# Side-chain changes in a minibinder against a Bacteroidota HPt domain

The site on this HPt domain-containing protein from Bacteroidota is largely helical and mixes nonpolar side chains with acidic, basic and neutral polar ones. A binder has to cover the greasy surface without stranding the charges beside it. The starting design is a helical minibinder of 70 residues. All structures and binding effects here are model predictions, and experiments might show something different.

Target: MNFKIINVSYIEEVCNKSPELITEMVDIFREQVCEFKNDMKKLYEEKKYFDLGLMAHKAKSSIAIMGMDDLAAKLKELELQTKEGVKSENYIEYINDFVNQTDEAIKELDNYLLTL

Starting design: SKKEEEIEKKYKEAKKLLLRFLRKLDKETAEKVLKELEEILEEAKKLDSKELVERVEKVIKLVEDFNSDN

Modelled complex:
């Protein structure tokens, strides 16, 4: 199965191909992504950009653990821009991209779990 | 065997630590989890299980990479 967003080999290596551990890791990821999406939107709307940067940093860690290097790099860009207090007009695009890519990643993970 | 049971026990402990870290994803939890994982690594070396050592080292590296970014 060919995945565009997730890195299956990385996930399998970290979990030692344990279906139980992979399932738990995916469940944690789903819960965290839901919280990240809601919090990022709220913090952006409230113009709490410093806190948005802290959220981007935490989300970057969760994303990197799933082997999603491209999205992790974009979250690092957002983290750095918010830390410097610059380019706030672009923040919503980073948040929308995070939502779209994590929605697709979860679909890929759901399909992957069916193969276990 | 007793050795194989202890190896499996230590691996289960490492898995629980990984999940604990994943649920929190913060510096304090990472530091606490790393300390416990390093203890498991030393026990894995005493058990002379190269496979367990390698698996625990992968978990340690994942948590260390997070911790270095904070």

Every change is made in the binder, and each trial is compared with the working design, the best one up to that point.

## Trial 1

The changes are L22->F in helix 1 and R55->K in helix 3. L22 rests on the target's I28 and I65 and has a backbone hydrogen bond to Q32, while R55 hydrogen-bonds to the target's N16. The modelled interface improves greatly, and this becomes the working design.

F22 keeps its predecessor's contacts and also reaches the target's M25, F29, S62 and M66, whereas K55 only grazes E13. The binder shifts, bringing its Y11, K12 and K15 against the target's E13 and N16. The larger ring probably fills a nonpolar hollow better, although neither change is tested alone.

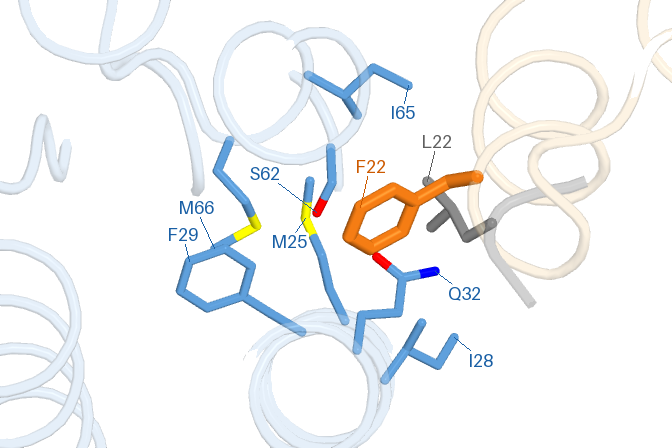
L22->F beside target M25, I28, F29, I65 and M66, with the old side chain gray, the new one orange and target residues blue. Throughout, dashed lines are the polar contacts of just the one model drawn; only those that persist from model to model count as bonds in the text.

## Trial 2

K12->I replaces a helix 1 lysine lying against the target's N16, and N70->S shortens the terminal residue, which hydrogen-bonds to the target's H57. The pair is predicted to weaken binding and is dropped.

I12 hardly reaches N16, and S70 only brushes the target's K76. Losing contact at both ends of the interface may account for the result.

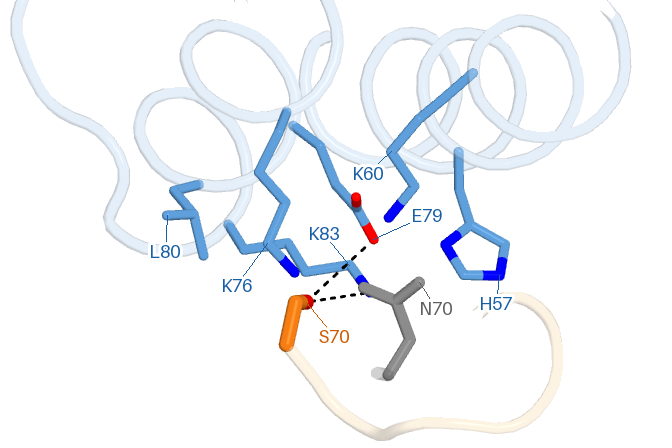
N70->S near target H57, K60 and K76.

## Trial 3

R23->H alters a helix 1 residue that forms a salt bridge with the target's E24 and leans on I28. N70->Q lengthens the partner of the target's H57. Predicted binding is sharply reduced.

H23 retains I28 and hydrogen-bonds to E24, while Q70 moves to the target's K83. The binder's D69 also loses a salt bridge to the target's K76. The cost may lie in these rearranged polar contacts, but it cannot be assigned to either change.

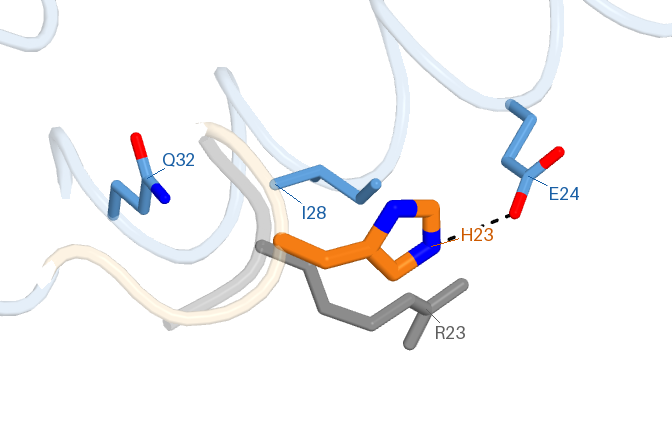
R23->H near target E24, I28 and Q32.

## Trial 4

D65->E and F66->E fall at the end of helix 3. D65 skims the target's H57, while F66 packs against H57 and S61 and has a backbone hydrogen bond to H57. The variant comes out far behind in the prediction.

E65 finds no stable partner, and E66 lies against the target's I65. Trading an aromatic ring for a charge beside nonpolar surface is the likely penalty.

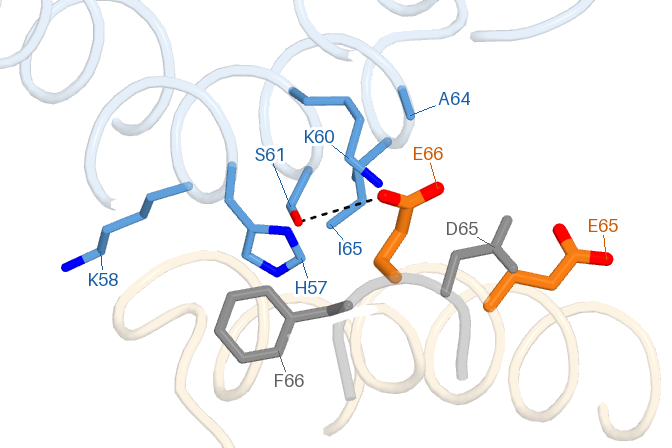
F66->E and D65->E near target H57, S61 and I65.

## Trial 5

F22->Q replaces the ring seated among the target's M25, I28, F29, I65 and M66, and K24->W alters a helix 1 residue with no lasting target contact. The result is a much poorer predicted binder.

No reliable binding pose emerges, so new contacts cannot be described. A polar amide plausibly suits the greasy hollow badly, though the tryptophan may contribute.

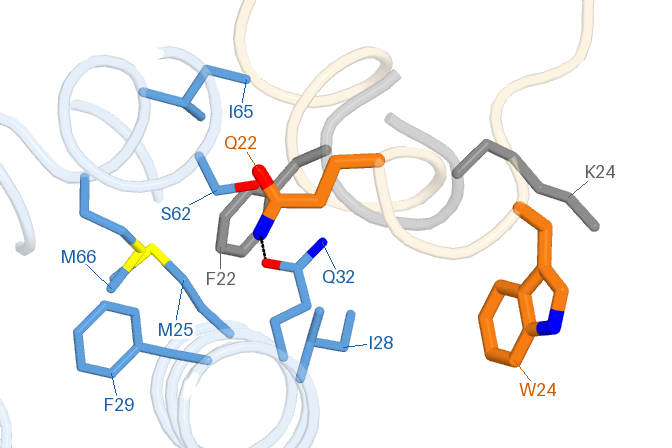
F22->Q and K24->W, with target M25, I28, F29 and I65.

## Trial 6

R23->L removes the charge paired with the target's E24, and N70->Y replaces the asparagine bonded to the target's H57. The modelled interface deteriorates markedly.

L23 keeps only the contact with I28, and Y70 lies on the target's L54 and H57. The binder's L18 and F21 both leave the target's I65, so disturbed central packing may matter more than the polar contacts given up.

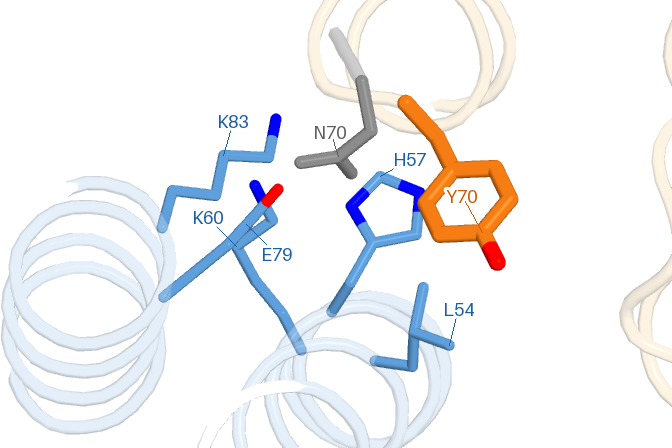
N70->Y near target L54, H57 and K60.

## Trial 7

L18->V shortens a helix 1 residue touching the target's I65, and F66->I replaces the ring on the target's H57 and S61. Together they are predicted to weaken binding severely.

V18 now meets the target's V14, and I66 touches S61 and I65 but not H57. The binder's F22 also loses the target's I28. Both replacements are nonpolar, which suggests that shape and reach matter here as well as greasiness.

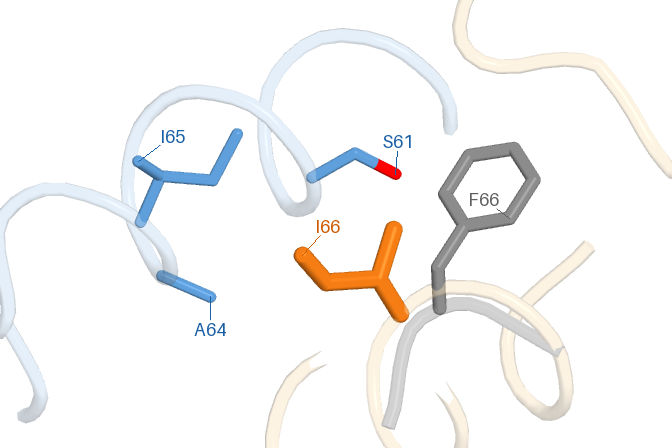
F66->I near target S61, A64 and I65, with the old binder laid onto the new pose.

## Trial 8

Y11->M and K15->A lie in helix 1. Y11 hydrogen-bonds to the target's E13, while K15 bonds to the target's E13 backbone and N16 and rests on V14. Predicted binding is improved, and both changes join the working design.

M11 makes a backbone hydrogen bond with N16, and A15 only lightly touches the target. The binder's L19 gains packing on the target's E24 and I28, and the binder's K58 forms a salt bridge with E13. Removing bulk may let helix 1 settle closer, outweighing the lost hydrogen bonds.

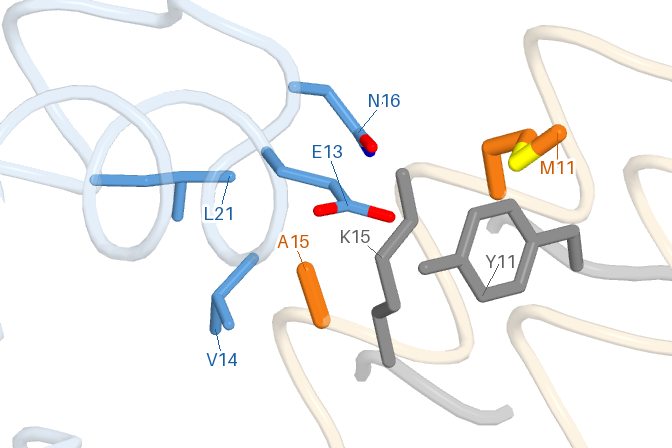
K15->A and Y11->M near target E13, V14, N16 and L21.

## Trial 9

I7->A in helix 1 and K61->M in helix 3 alter residues with no steady hold on the target. Predicted binding is essentially unchanged, and the working design stays as it is.

Neither replacement engages the target, consistent with both positions lying outside the interface.

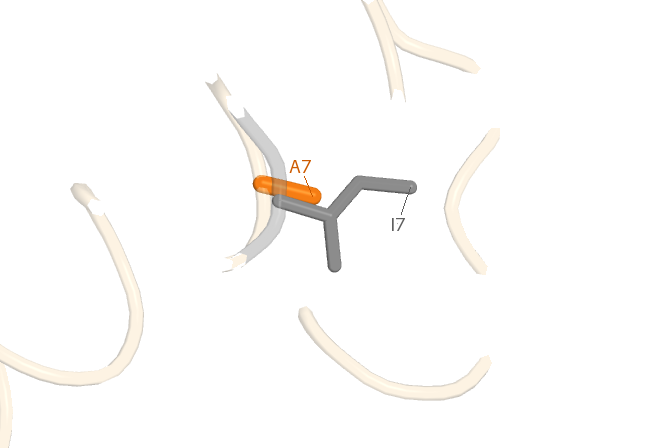
I7->A, with no target residue close enough to draw.

## Trial 10

L19->P replaces a helix 1 leucine spanning the target's L21, E24, M25 and I28. F66->H replaces the ring against the target's H57 and S61. This pair comes out well behind in the prediction.

P19 loses I28, and H66 moves to the target's A64 and I65. Proline probably strains the helix, and the smaller, more polar histidine does not reproduce the phenylalanine's seat.

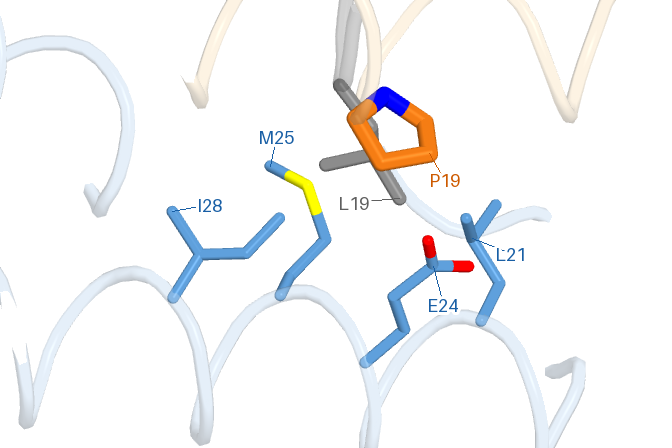
L19->P beside target L21, E24, M25 and I28.

## Trial 11

K27->R in helix 2 and E54->K in helix 3 involve residues without stable target contacts. The modelled interface is about as good as before, and neither change is retained.

Both new side chains remain unengaged, which probably explains why even a charge reversal is tolerated.

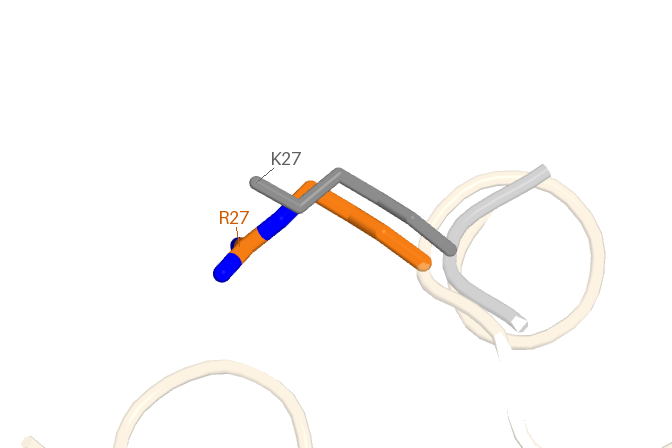
K27->R, with no target residue in drawing range.

## Trial 12

L18->F enlarges a residue resting on the target's I65, and E54->K again alters a position away from the target. The variant is a poorer predicted binder.

F18 reaches the target's V14 and M25 as well as I65, but the binder's F22 and L25 lose their packing on the target's Q32. Since E54->K appeared harmless in trial 11, the ring is the likelier cause, perhaps by displacing its neighbors.

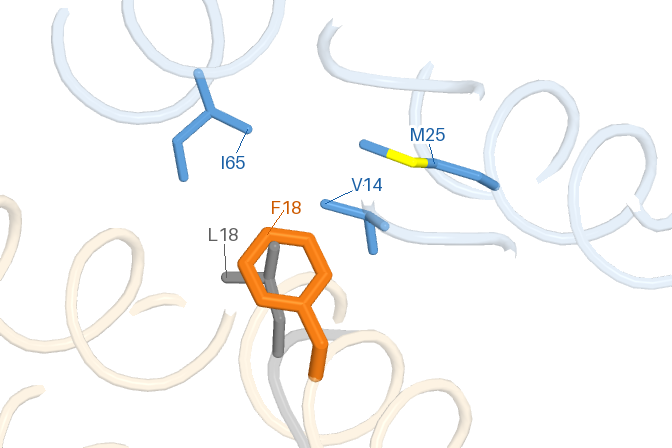
L18->F beside target V14, M25 and I65.

## Trial 13

R23->N replaces the arginine contacting the target's E24 and I28. N70->S alters a terminus that now only grazes the target's K76 and L80. Predicted binding stays about level, and the working design is kept.

N23 barely reaches the target's I28 and Q32, and S70 brushes H57. The salt bridge to E24 therefore seems dispensable in this design, and its loss alone is a doubtful explanation for trials 3 and 6.

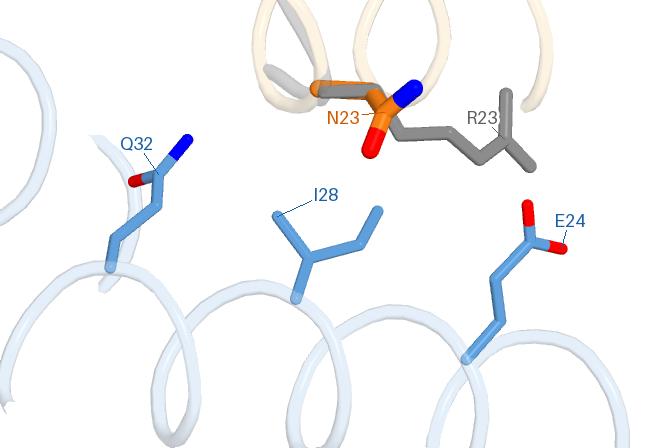
R23->N near target E24, I28 and Q32.

## Trial 14

D69->K and N70->D alter the tail. D69 lies on the target's H57 and pairs with K60, but sits near the like-charged E79; N70 is only loosely engaged. The variant comes out roughly even in the prediction and is not adopted.

Both new residues merely skim the target's K83. The lost salt bridge may be offset by relief of the repulsion, or the tail may contribute little.

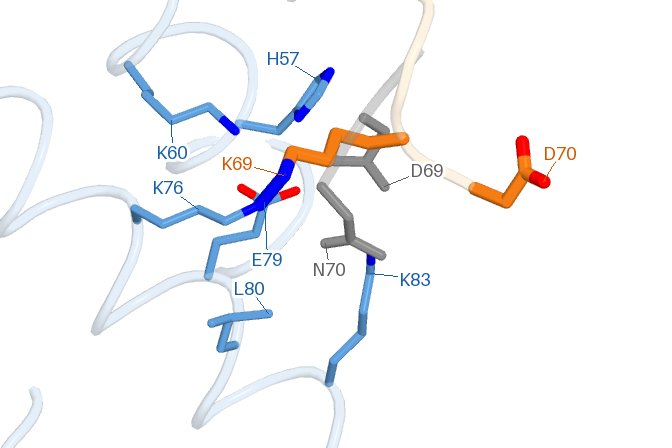
D69->K and N70->D near target H57, K60, E79 and K83.

## Trial 15

L25->A trims a loop residue that packs against the target's Q32, and D69->N neutralizes the partner of the target's K60. The modelled interface deteriorates substantially.

A25 just grazes the target's I65, and N69 barely meets H57 and K60. The binder's F66 also loses its hold on H57. Because trial 14 tolerated the loss of D69, suspicion falls mainly on the missing leucine.

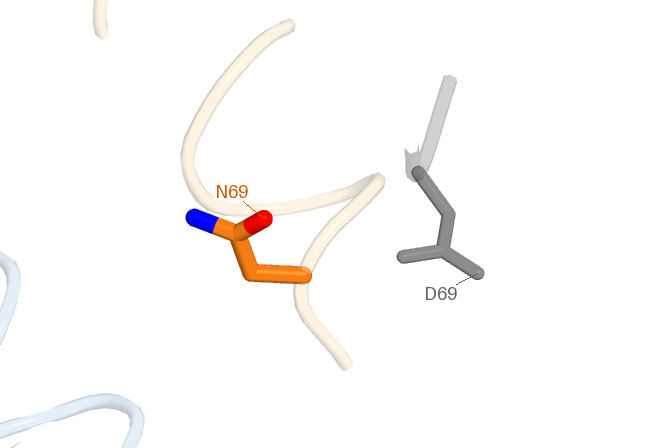
D69->N, with the old binder laid onto the new pose and no target residue close enough to draw.

## Trial 16

L19->Y enlarges the residue across the target's L21, E24, M25 and I28, while F22->A removes the ring from the nonpolar hollow. Predicted binding is reduced.

Y19 touches the same residues as the leucine, but A22 retains only the backbone bond to the target's Q32. The emptied hollow is a likely cause. The decline is milder than in trial 5, perhaps because alanine brings no polar group into it.

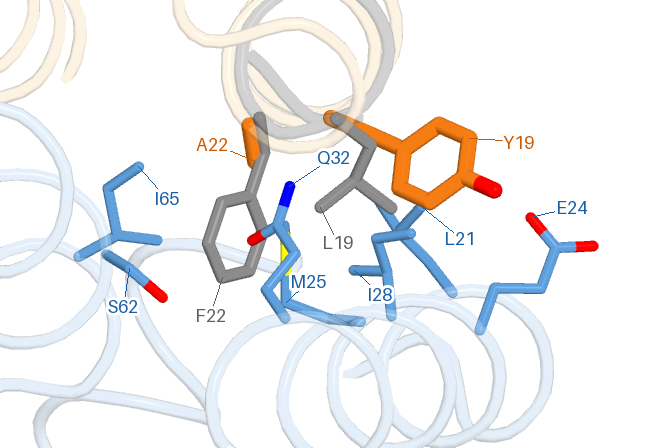
F22->A and L19->Y near target L21, M25, I28 and I65.

## Trial 17

L25->M replaces the leucine on the target's Q32, and L62->A trims a helix 3 residue resting on the target's A64. These changes are predicted to weaken binding.

M25 of the binder turns toward the target's K58, S61 and S62, while A62 hardly touches I65. Either the departure from Q32 or the reduced packing under helix 3 could be responsible.

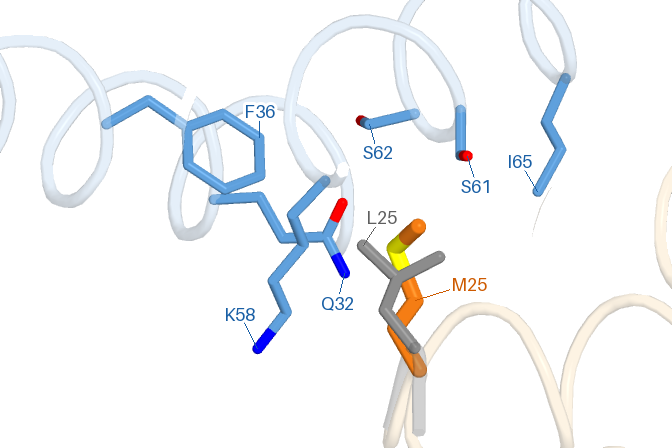
L25->M near target Q32, K58, S61 and S62.

## Trial 18

L19->Y and R23->M alter neighbors on helix 1 that both contact the target's E24 and I28. Predicted binding is drastically reduced.

The variant has no trustworthy pose, so contacts cannot explain the result. Tyrosine was accommodated in trial 16 alongside the small A22, and might be crowded next to F22.

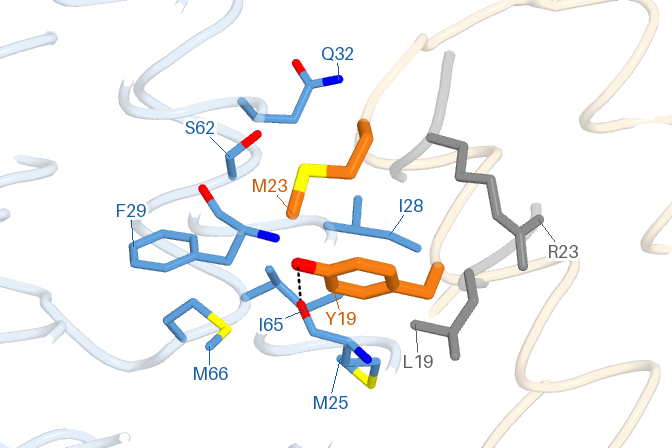
L19->Y and R23->M, with target M25, I28, F29 and Q32.

## Trial 19

L25->D puts a charge in place of the leucine on the target's Q32, and L62->M replaces the leucine on the target's A64. The outcome is a far poorer predicted binder.

D25 has no stable contact, and M62 touches the target's Y10 and I65. The binder's L18 and F21 lose I65. As with alanine in trial 15, aspartate probably cannot supply the packing of L25, though the methionine may share the blame.

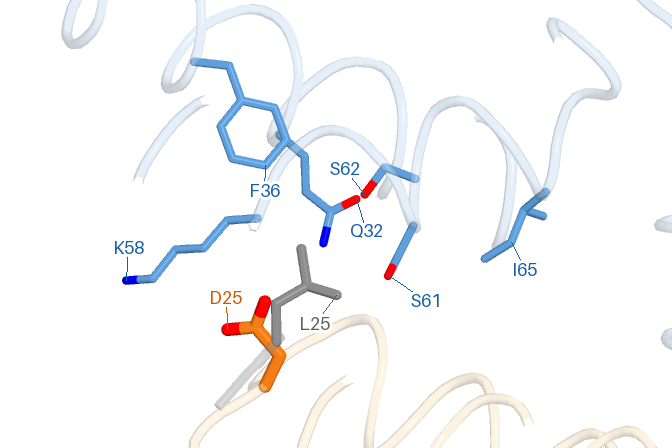
L25->D near target Q32, F36 and S62.

## The final design

The best design is that of trial 8, carrying L22->F, R55->K, Y11->M and K15->A. It is a far better predicted binder than the start, and its interface is modelled with confidence.

Final design: SKKEEEIEKKMKEAAKLLLRFFRKLDKETAEKVLKELEEILEEAKKLDSKELVEKVEKVIKLVEDFNSDN

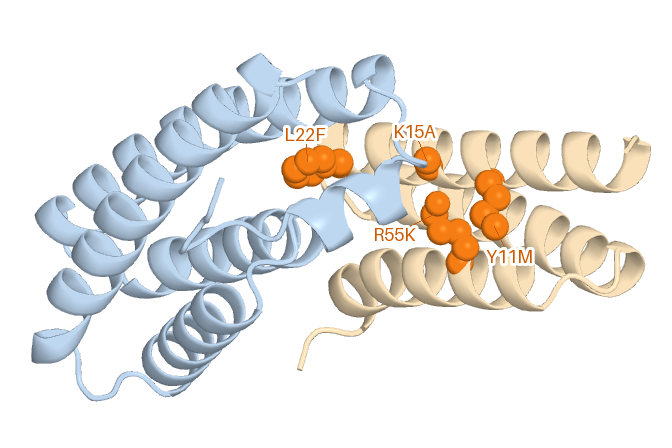
The final complex, with the target pale blue, the binder pale orange and side chains that differ from the start as orange spheres.

## What the target wants

The predictions favor a nonpolar core built around binder F22, whose ring sits among the target's M25, I28, F29, I65 and M66. Binder L18 and F21 cover the target's I65, L19 spans its L21 to I28 patch, L25 rests on its Q32 and L62 on its A64. Phenylalanine is favored at binder position 66, against the target's H57 and S61. Because changes came in pairs, these individual preferences are inferences.

Near the target's E13 and N16, the predictions favor binder M11 with a small A15, while binder K55 and K58 supply hydrogen bonds and a salt bridge. The salt bridges from binder R23 and D69 appear optional, although most variants at position 23 fared badly. Binder positions 7, 27, 54 and 61 tolerate the changes tried.

The predictions argue against polar or charged groups at binder positions 22, 25 and 66, against shrinking the core side chains, and against proline in helix 1. Extra bulk at positions 18 and 19 also appears unhelpful, even where it adds contacts.